# Substitutions in a nanobody directed at ribosomal protein uS19

The site on small ribosomal subunit protein uS19 poses a mixed chemical problem. Its helices and loops place hydrophobic side chains beside charged groups and exposed backbone, so a binder must cover nonpolar surface while leaving polar atoms with partners or access to water.

Target sequence: MSRSVSKGPFVDLHLVNKVLSARQNNDKKPIKTWSRRSTILPDFIGLTISVHNGRQHVPVFVTENMVGHKLGEFSHTRTFKGHAGDKKAAGSKR

Starting nanobody (VHH): DVQLQASGGGSVQAGGSLRLSCVASQNISGFHIMGWYRQVPGSQRERVALIVLRRTDYAGSVEGRFTISRDNAKNSIYLQMNNLKPEDSAVYYCRALPGGDYWGQGTQVTVSS

In silico complex, binder last:
């Protein structure tokens, strides 16, 4: 209790301003943002938010089950773990 | 759905004060983004003041004169408008976005010189 504690969700104001403008103008274009740290609010449901992953903007269509998560969770940083298709063909038989 | 009812407008001389109220049809303690906008005939609605979570933001033209606040116990959002100017004359609308985009019906503010 004696030090600063993160208390609930955070959202960047610049992202909020883009959301508000898009809703007011009925603008369906994806909203570009670098704000990976912003929490997905219920206010964002139905929007497509293109979230930068350090290399490119990844479109994220916001659904109800995403609320409370951070935008960056749905815009993965690029990671090479090998070719998943190759492994699936070799290992997925049942 | 959320219904918003704006009130408190009226006529006032320049330098005067008004307090606008916006009452929501349901509990606002979970509302994250709320605000006040204004519109003069022939123009788009312009943002005046916002509450985003625990932060407030103001249009430059009203900063230092207007204060947005909320009272969760009364399901209400307020706009205290001080040192009013004729340029502040407009219809004022409250807005809230809890899972949708909801607007009040507006309240007229008229500031005479």
């Amino acid at each position: 209790m004696s030090r600063s504690v993160s208390k609930g969700p955070f959202v960047d104001l610049h992202l909020v301003n883009k959301v508000l403008s898009a809703r007011q103008n009925n603008d369906k274009k994806p909203i570009k943002t670098w704000s990976r740290r912003s929490t997905i609010l219920p206010d964002f449901i139905g929007l497509t938010i293109s979230v930068h992953n350090g290399r490119q903007h990844v479109p994220v269509f916001v659904t109800e089950n995403m609320v409370g998560h951070k935008l960056g969770e749905f815009s993965h940083t690029r990671t090479f773990k090998g070719h998943a298709g190759d492994k699936k063909a070799a290992g997925s038989k049942r | 759905d959320v219904q918003l009812q704006a009130s408190g407008g009226g006529s006032v001389q320049a330098g005067g004060s008004l307090r606008l109220s916006c009452v929501a049809s349901q509990n606002i303690s979970g509302f994250h983004i709320m605000g006040w906008y204004r519109q003069v005939p022939g123009s788009q609605r312009e943002r005046v003041a916002l509450i985003v979570l625990r932060r407030t933001d103001y249009a430059g033209s009203v900063e230092g004169r207007f204060t947005i606040s909320r009272d969760n116990a009364k399901n209400s959002i307020y706009l205290q408008m001080n040192n009013l100017k004729p340029e502040d004359s407009a219809v004022y609308y409250c807005r809230a976005l809890p899972g949708g985009d909801y607007w009040g019906q507006g309240t007229q503010v008229t500031v005479s010189s």

Numbering is sequential along each chain and follows no antibody scheme. All structures and outcomes here are computed predictions, and real binding may differ.

At the start, the nanobody's CDR1 lies against target Val16, Leu20 and Leu41 to Asp43. CDR2 meets the stretch from target Lys7 to Leu20, while CDR3 touches target Leu20, Arg23 and Asp43. Each variant is made from, and compared with, the working design, meaning the best one so far.

## Leucine 97 to isoleucine

Binder Leu97, in CDR3, rests against target Leu20 and Asp43. Its replacement by isoleucine is predicted to improve binding and is carried forward. Ile97 keeps those contacts and adds packing and a backbone hydrogen bond with target Arg23, while binder His32 and Ile33 gain backbone hydrogen bonds to target Asp43. Branching closer to the backbone may seat both loops better.

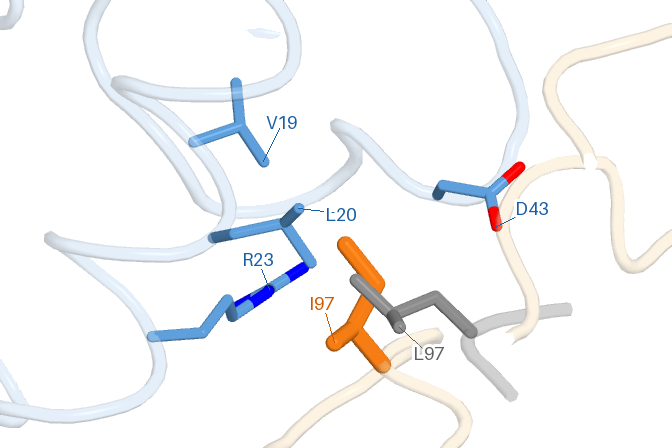
Leucine 97 (gray) to isoleucine (orange), with target Val19, Leu20, Arg23 and Asp43 in blue. These views use one predicted model apiece and draw its polar contacts as dashes; a bond that most other predictions lack is treated as absent in the text.

## Leucine 53 to tyrosine

In CDR2, binder Leu53 touches target Pro9, Phe10, Val11 and Leu41. The tyrosine variant comes out far behind in the prediction. Tyr53 retains only Pro9 and Leu41, and binder His32 loses its contacts with target Leu41, Pro42 and Asp43. The ring is probably too bulky here and disturbs neighboring CDR1.

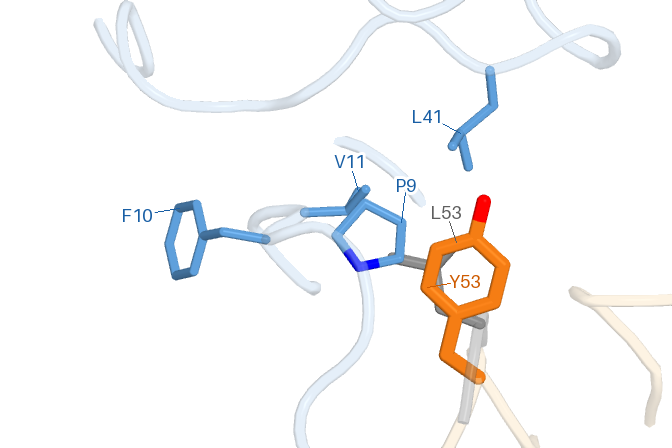
Leucine 53 to tyrosine, beside target Pro9, Phe10, Val11 and Leu41.

## Proline 98 to lysine

Binder Pro98, in CDR3, lies against target Asp43. Lysine here is predicted to destabilize the complex greatly. Despite its opposite charge, it only grazes Asp43, and binder His32, Ile33 and Ile97 lose their backbone hydrogen bonds to the target. Proline's rigidity may hold a loop shape that supports those bonds.

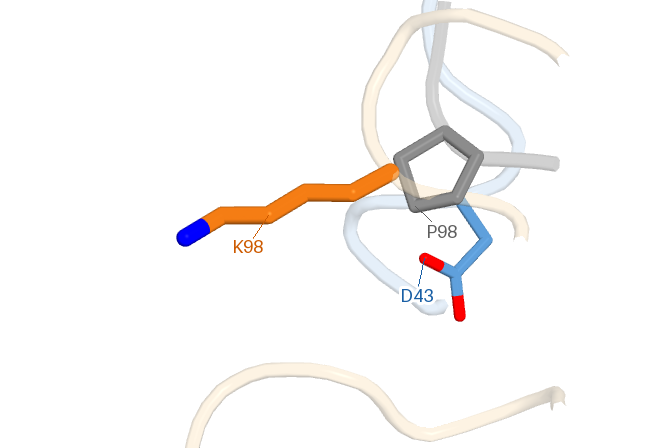
Proline 98 to lysine, with target Asp43.

## Glycine 99 to arginine

Binder Gly99, in CDR3, makes only marginal contact with target Arg23. The arginine variant is superior by the score and becomes the working design. Arg99 forms a salt bridge with target Glu64, suggesting a benefit from a long, positive side chain that reaches beyond the central patch.

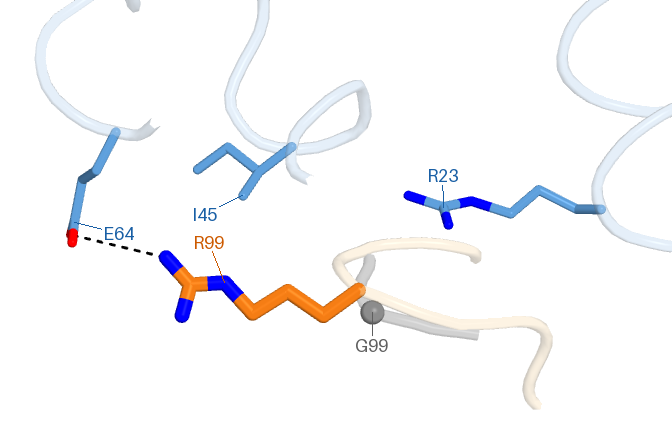
Glycine 99 to arginine, with target Arg23, Ile45 and Glu64.

## Arginine 99 to alanine

Alanine replaces the binder arginine that pairs with target Glu64. The substitution is predicted to impair binding, so Arg99 stays. Ala99 touches target Ile45, but the salt bridge disappears, as does the backbone hydrogen bond from binder Ile97 to target Arg23. A small nonpolar contact apparently does not make up for these losses.

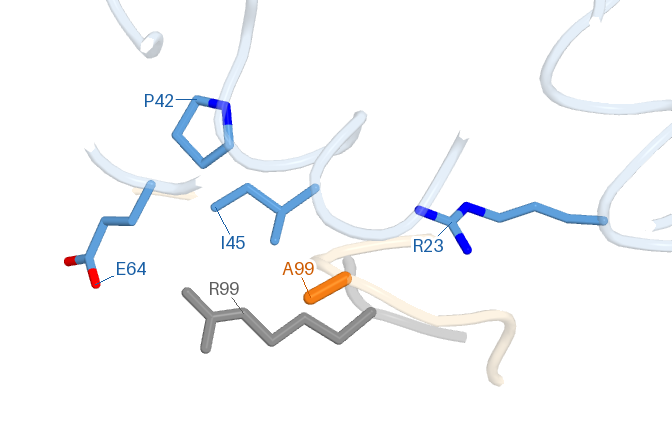
Arginine 99 to alanine, with target Arg23, Pro42, Ile45 and Glu64.

## Valine 52 to tyrosine and leucine 53 to asparagine

This variant changes neighbors in CDR2: Val52, which touches target Val16, and Leu53, which covers target Pro9 to Val11 and Leu41. Tyrosine and asparagine together are predicted to stabilize the complex, and both enter the working design.

Tyr52 spreads across target Val11, Leu13 and Val16. Asn53 hydrogen bonds to the backbone of target Pro9 while still touching Val11 and Leu41. Binder Arg54 and Arg55 gain contact with target Lys7, although the Arg99 salt bridge is among the interactions lost. Broader hydrophobic coverage and new backbone pairing may both contribute, but this comparison cannot separate them.

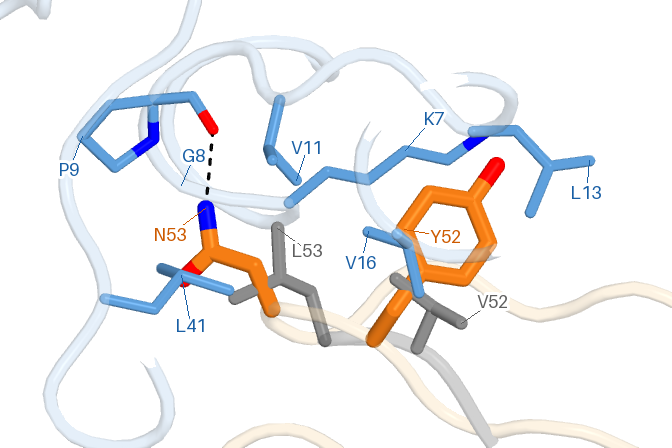
Valine 52 to tyrosine and leucine 53 to asparagine, with target Lys7, Pro9, Val11, Leu13, Val16 and Leu41.

## Isoleucine 33 to asparagine and leucine 50 to phenylalanine

Binder Ile33, in CDR1, sits among target Val16, Leu20, Leu41 and Asp43, and binder Leu50, in CDR2, also meets Leu20. With asparagine and phenylalanine in their places, the variant is far inferior by the score. The prediction cannot place it reliably on the target. A polar amide in hydrophobic surroundings, crowding by the ring, or both could be responsible.

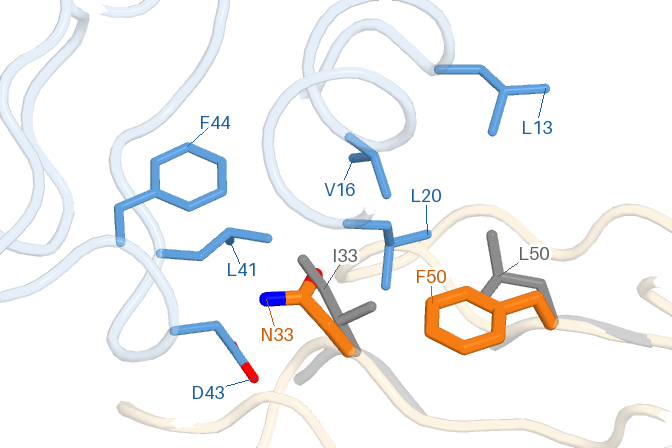
Isoleucine 33 to asparagine and leucine 50 to phenylalanine, overlaid on the earlier design's pose near target Val16, Leu20, Leu41 and Asp43.

## Asparagine 53 to serine

Binder Asn53 bonds to the backbone of target Pro9 and touches target Val11 and Leu41. Serine leaves predicted binding about the same, and Asn53 is retained. Ser53 preserves the hydrogen bond without the packing, which suggests that this packing is dispensable when binder Tyr52 is present.

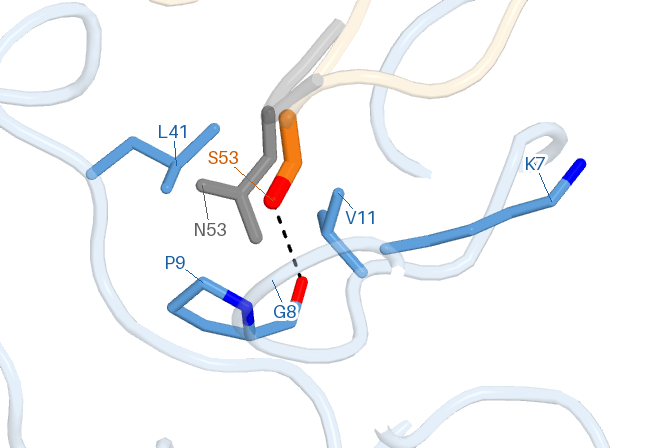
Asparagine 53 to serine, near target Pro9, Val11 and Leu41.

## Isoleucine 97 to glutamine

Binder Ile97 contacts target Leu20, Arg23 and Asp43, and its backbone hydrogen bonds to Arg23. Glutamine comes out behind in the prediction. It still reaches Leu20 and Arg23 but gives up the Asp43 contact and the hydrogen bond. A flexible polar chain seems to fill this space less well than a compact hydrophobic one.

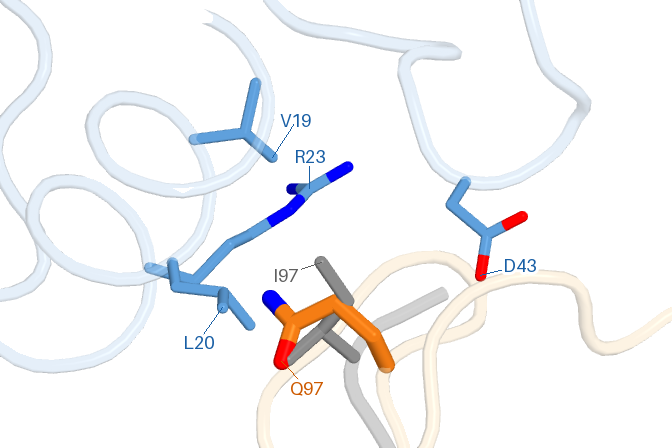
Isoleucine 97 to glutamine, with target Val19, Leu20, Arg23 and Asp43.

## Isoleucine 33 to methionine

Methionine replaces binder Ile33, which nestles against target Val16, Leu20, Leu41 and Asp43. The substitution is predicted to destabilize the complex. Met33 nevertheless keeps these contacts and adds target Val19 and Phe44, so contacts alone do not explain the result. The cost of ordering a more flexible side chain is one possibility.

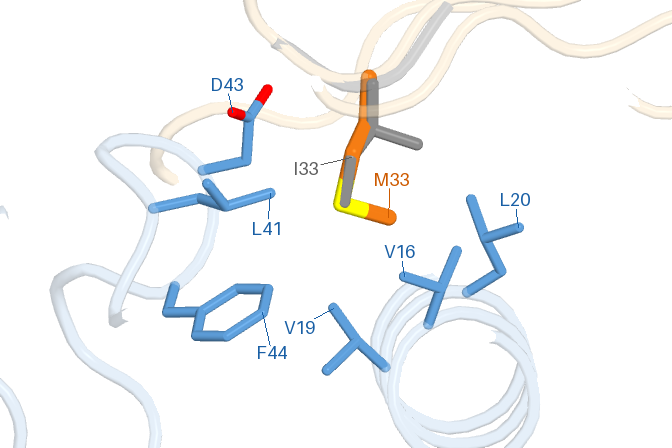
Isoleucine 33 to methionine, among target Val16, Val19, Leu20, Leu41, Asp43 and Phe44.

## Isoleucine 97 to tyrosine

Tyrosine takes the place of binder Ile97 between target Leu20, Arg23 and Asp43. It is predicted to impair binding severely. Tyr97 touches target Val19, Leu20 and Arg23, with hydrogen bonds to Arg23 and the Val19 backbone, but lacks isoleucine's Asp43 contact and backbone hydrogen bond. Accommodating the large ring may shift CDR3 out of its favored position.

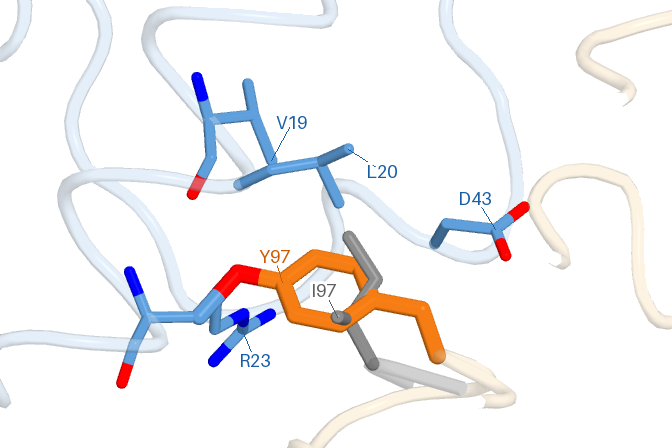
Isoleucine 97 to tyrosine, with target Val19, Leu20, Arg23 and Asp43.

## Arginine 95 to tyrosine

Binder Arg95, at the start of CDR3, lies along target Leu20 and hydrogen bonds to its backbone. The tyrosine variant falls far behind in the prediction, and no dependable arrangement of the complex emerges. A rigid ring probably cannot reproduce arginine's combination of an aliphatic stem for packing and a tip that donates to a backbone carbonyl.

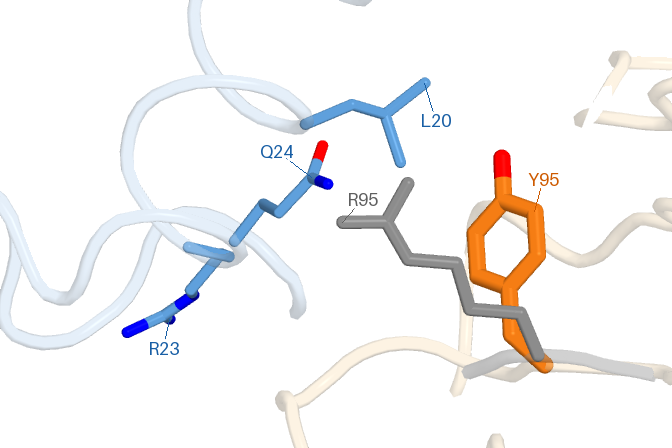
Arginine 95 to tyrosine, overlaid on the earlier design's pose beside target Leu20, Arg23 and Gln24.

## Arginine 95 to tryptophan and glycine 100 to leucine

Within CDR3, Arg95 engages target Leu20, whereas Gly100 only brushes target Arg23. Introducing tryptophan and leucine is predicted to destabilize the complex greatly. The binder's placement is too uncertain to assign new contacts. Loss of Arg95 is a plausible cause, given the tyrosine result, but removing glycine's backbone freedom could also matter.

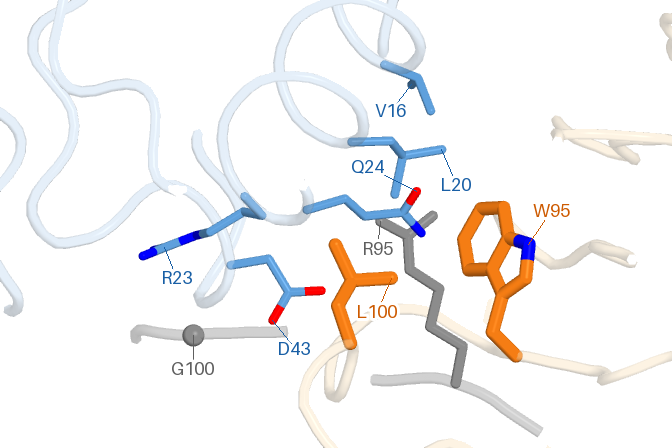
Arginine 95 to tryptophan and glycine 100 to leucine, with target Val16, Leu20, Arg23, Gln24 and Asp43.

## Tyrosine 52 to leucine

Binder Tyr52 covers target Val11, Leu13 and Val16. The leucine variant is markedly inferior by the score. Leu52 misses Leu13, binder Asn53 loses target Val11, and binder Arg55 loses its packing against target Lys7 and its bond to the Gly8 backbone. The broad ring appears both to span the hydrophobic patch and to position the rest of CDR2.

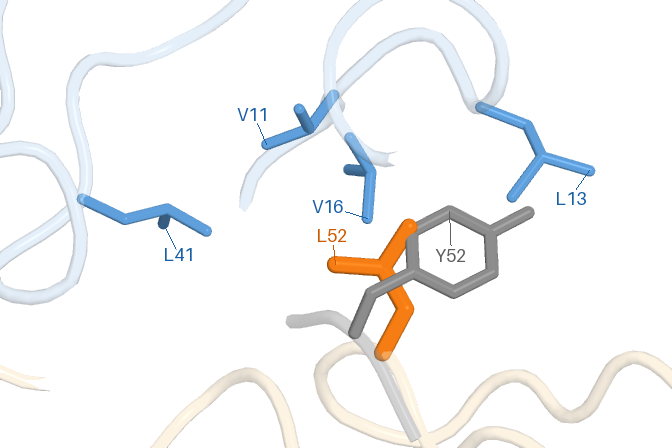
Tyrosine 52 to leucine, with target Val11, Leu13, Val16 and Leu41.

## Arginine 54 to phenylalanine

Binder Arg54, in CDR2, leans on target Lys7. Phenylalanine comes out about level in the prediction, and the working design keeps arginine. Phe54 maintains the Lys7 contact, though binder Arg55 no longer packs there. Positive charge at position 54 therefore seems unnecessary.

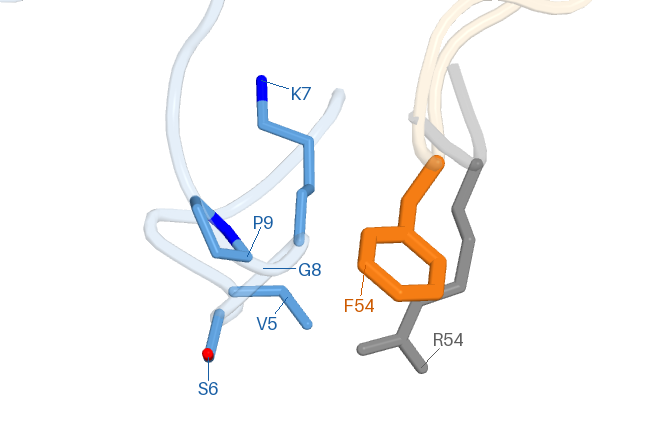
Arginine 54 to phenylalanine, beside target Val5 to Pro9.

## Aspartate 57 to tryptophan and isoleucine 97 to aspartate

Binder Asp57, in CDR2, touches target Leu13, and binder Ile97 meets target Leu20, Arg23 and Asp43. Tryptophan and aspartate at these positions are predicted to impair binding greatly, leaving the binding mode unresolved. A carboxylate near target Leu20 and Asp43 could suffer both desolvation and repulsion, but the tryptophan's share of the effect is unknown.

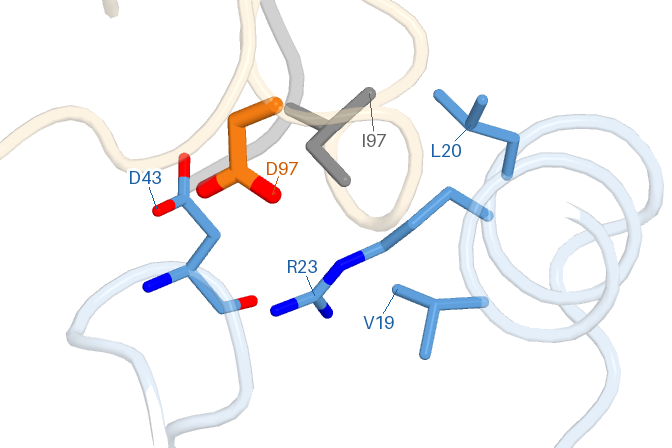
Isoleucine 97 to aspartate, overlaid on the earlier design's pose with target Val19, Leu20, Arg23 and Asp43.

## Aspartate 101 to glycine

Binder Asp101, in CDR3, contacts target Arg23 and hydrogen bonds to the backbone of target Gln24. The glycine variant is far inferior by the score. Gly101 has no persistent partner on the target, binder Arg95 loses its hold on target Leu20, and binder Ile97 loses its bond to Arg23. Aspartate likely helps organize the whole loop against this helix.

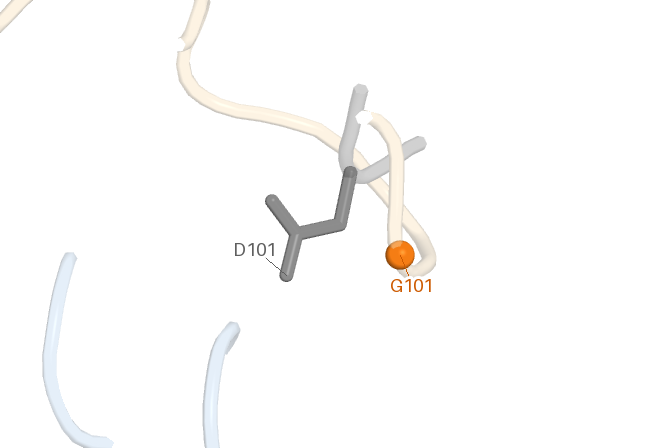
Aspartate 101 to glycine, with the old binder overlaid on the new pose and no target residue near enough to draw.

## Isoleucine 33 to leucine

Binder Ile33 touches target Val16, Leu20, Leu41 and Asp43. Its isomer leucine comes out behind in the prediction. Leu33 keeps the backbone hydrogen bond to Asp43 and most of the packing, but loses Leu41. Together with the methionine result, this suggests that isoleucine's shape matters beyond its hydrophobicity.

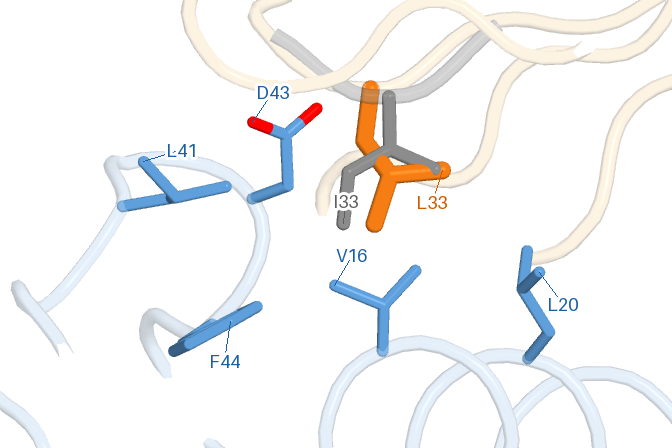
Isoleucine 33 to leucine, with target Val16, Leu20, Leu41, Asp43 and Phe44.

## The resulting design and what the site favors

The best design overall carries valine 52 to tyrosine, leucine 53 to asparagine, leucine 97 to isoleucine and glycine 99 to arginine. It comes out far ahead of the starting nanobody in the prediction, and its interface is modelled with confidence.

Final sequence: DVQLQASGGGSVQAGGSLRLSCVASQNISGFHIMGWYRQVPGSQRERVALIYNRRTDYAGSVEGRFTISRDNAKNSIYLQMNNLKPEDSAVYYCRAIPRGDYWGQGTQVTVSS

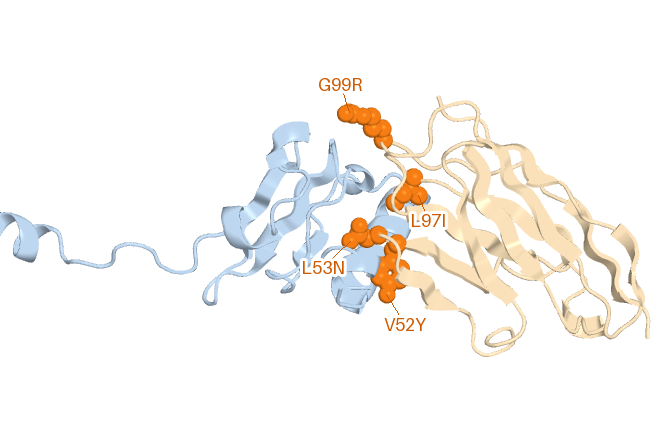
The final complex, with the target pale blue, the binder pale orange and side chains that differ from the start as orange spheres.

The predictions favor closely fitted hydrophobic side chains surrounded by hydrogen bonds involving backbone atoms. Around target Leu20, they prefer compact, β-branched isoleucine at binder positions 33 and 97. Across target Val11, Leu13 and Val16, they prefer the broad ring of binder Tyr52. In CDR3, they favor Arg95 and Asp101 as partners for the target backbone, and Pro98, probably for loop shape.

The edges allow more choice. Alongside Tyr52, binder position 53 accepts either asparagine or serine, small polar residues that bond to the backbone of target Pro9, and position 54 tolerates arginine or phenylalanine. Arginine is favored at position 99 when tested, although its salt bridge is absent from the final model.

The predictions argue against aromatic bulk at binder positions 53, 95 and 97, polar replacements for Ile97, and removal of Pro98 or Asp101. Reaching additional target residues, as Met33 does, is no guarantee of better predicted binding: fit and preserved loop geometry appear to matter more.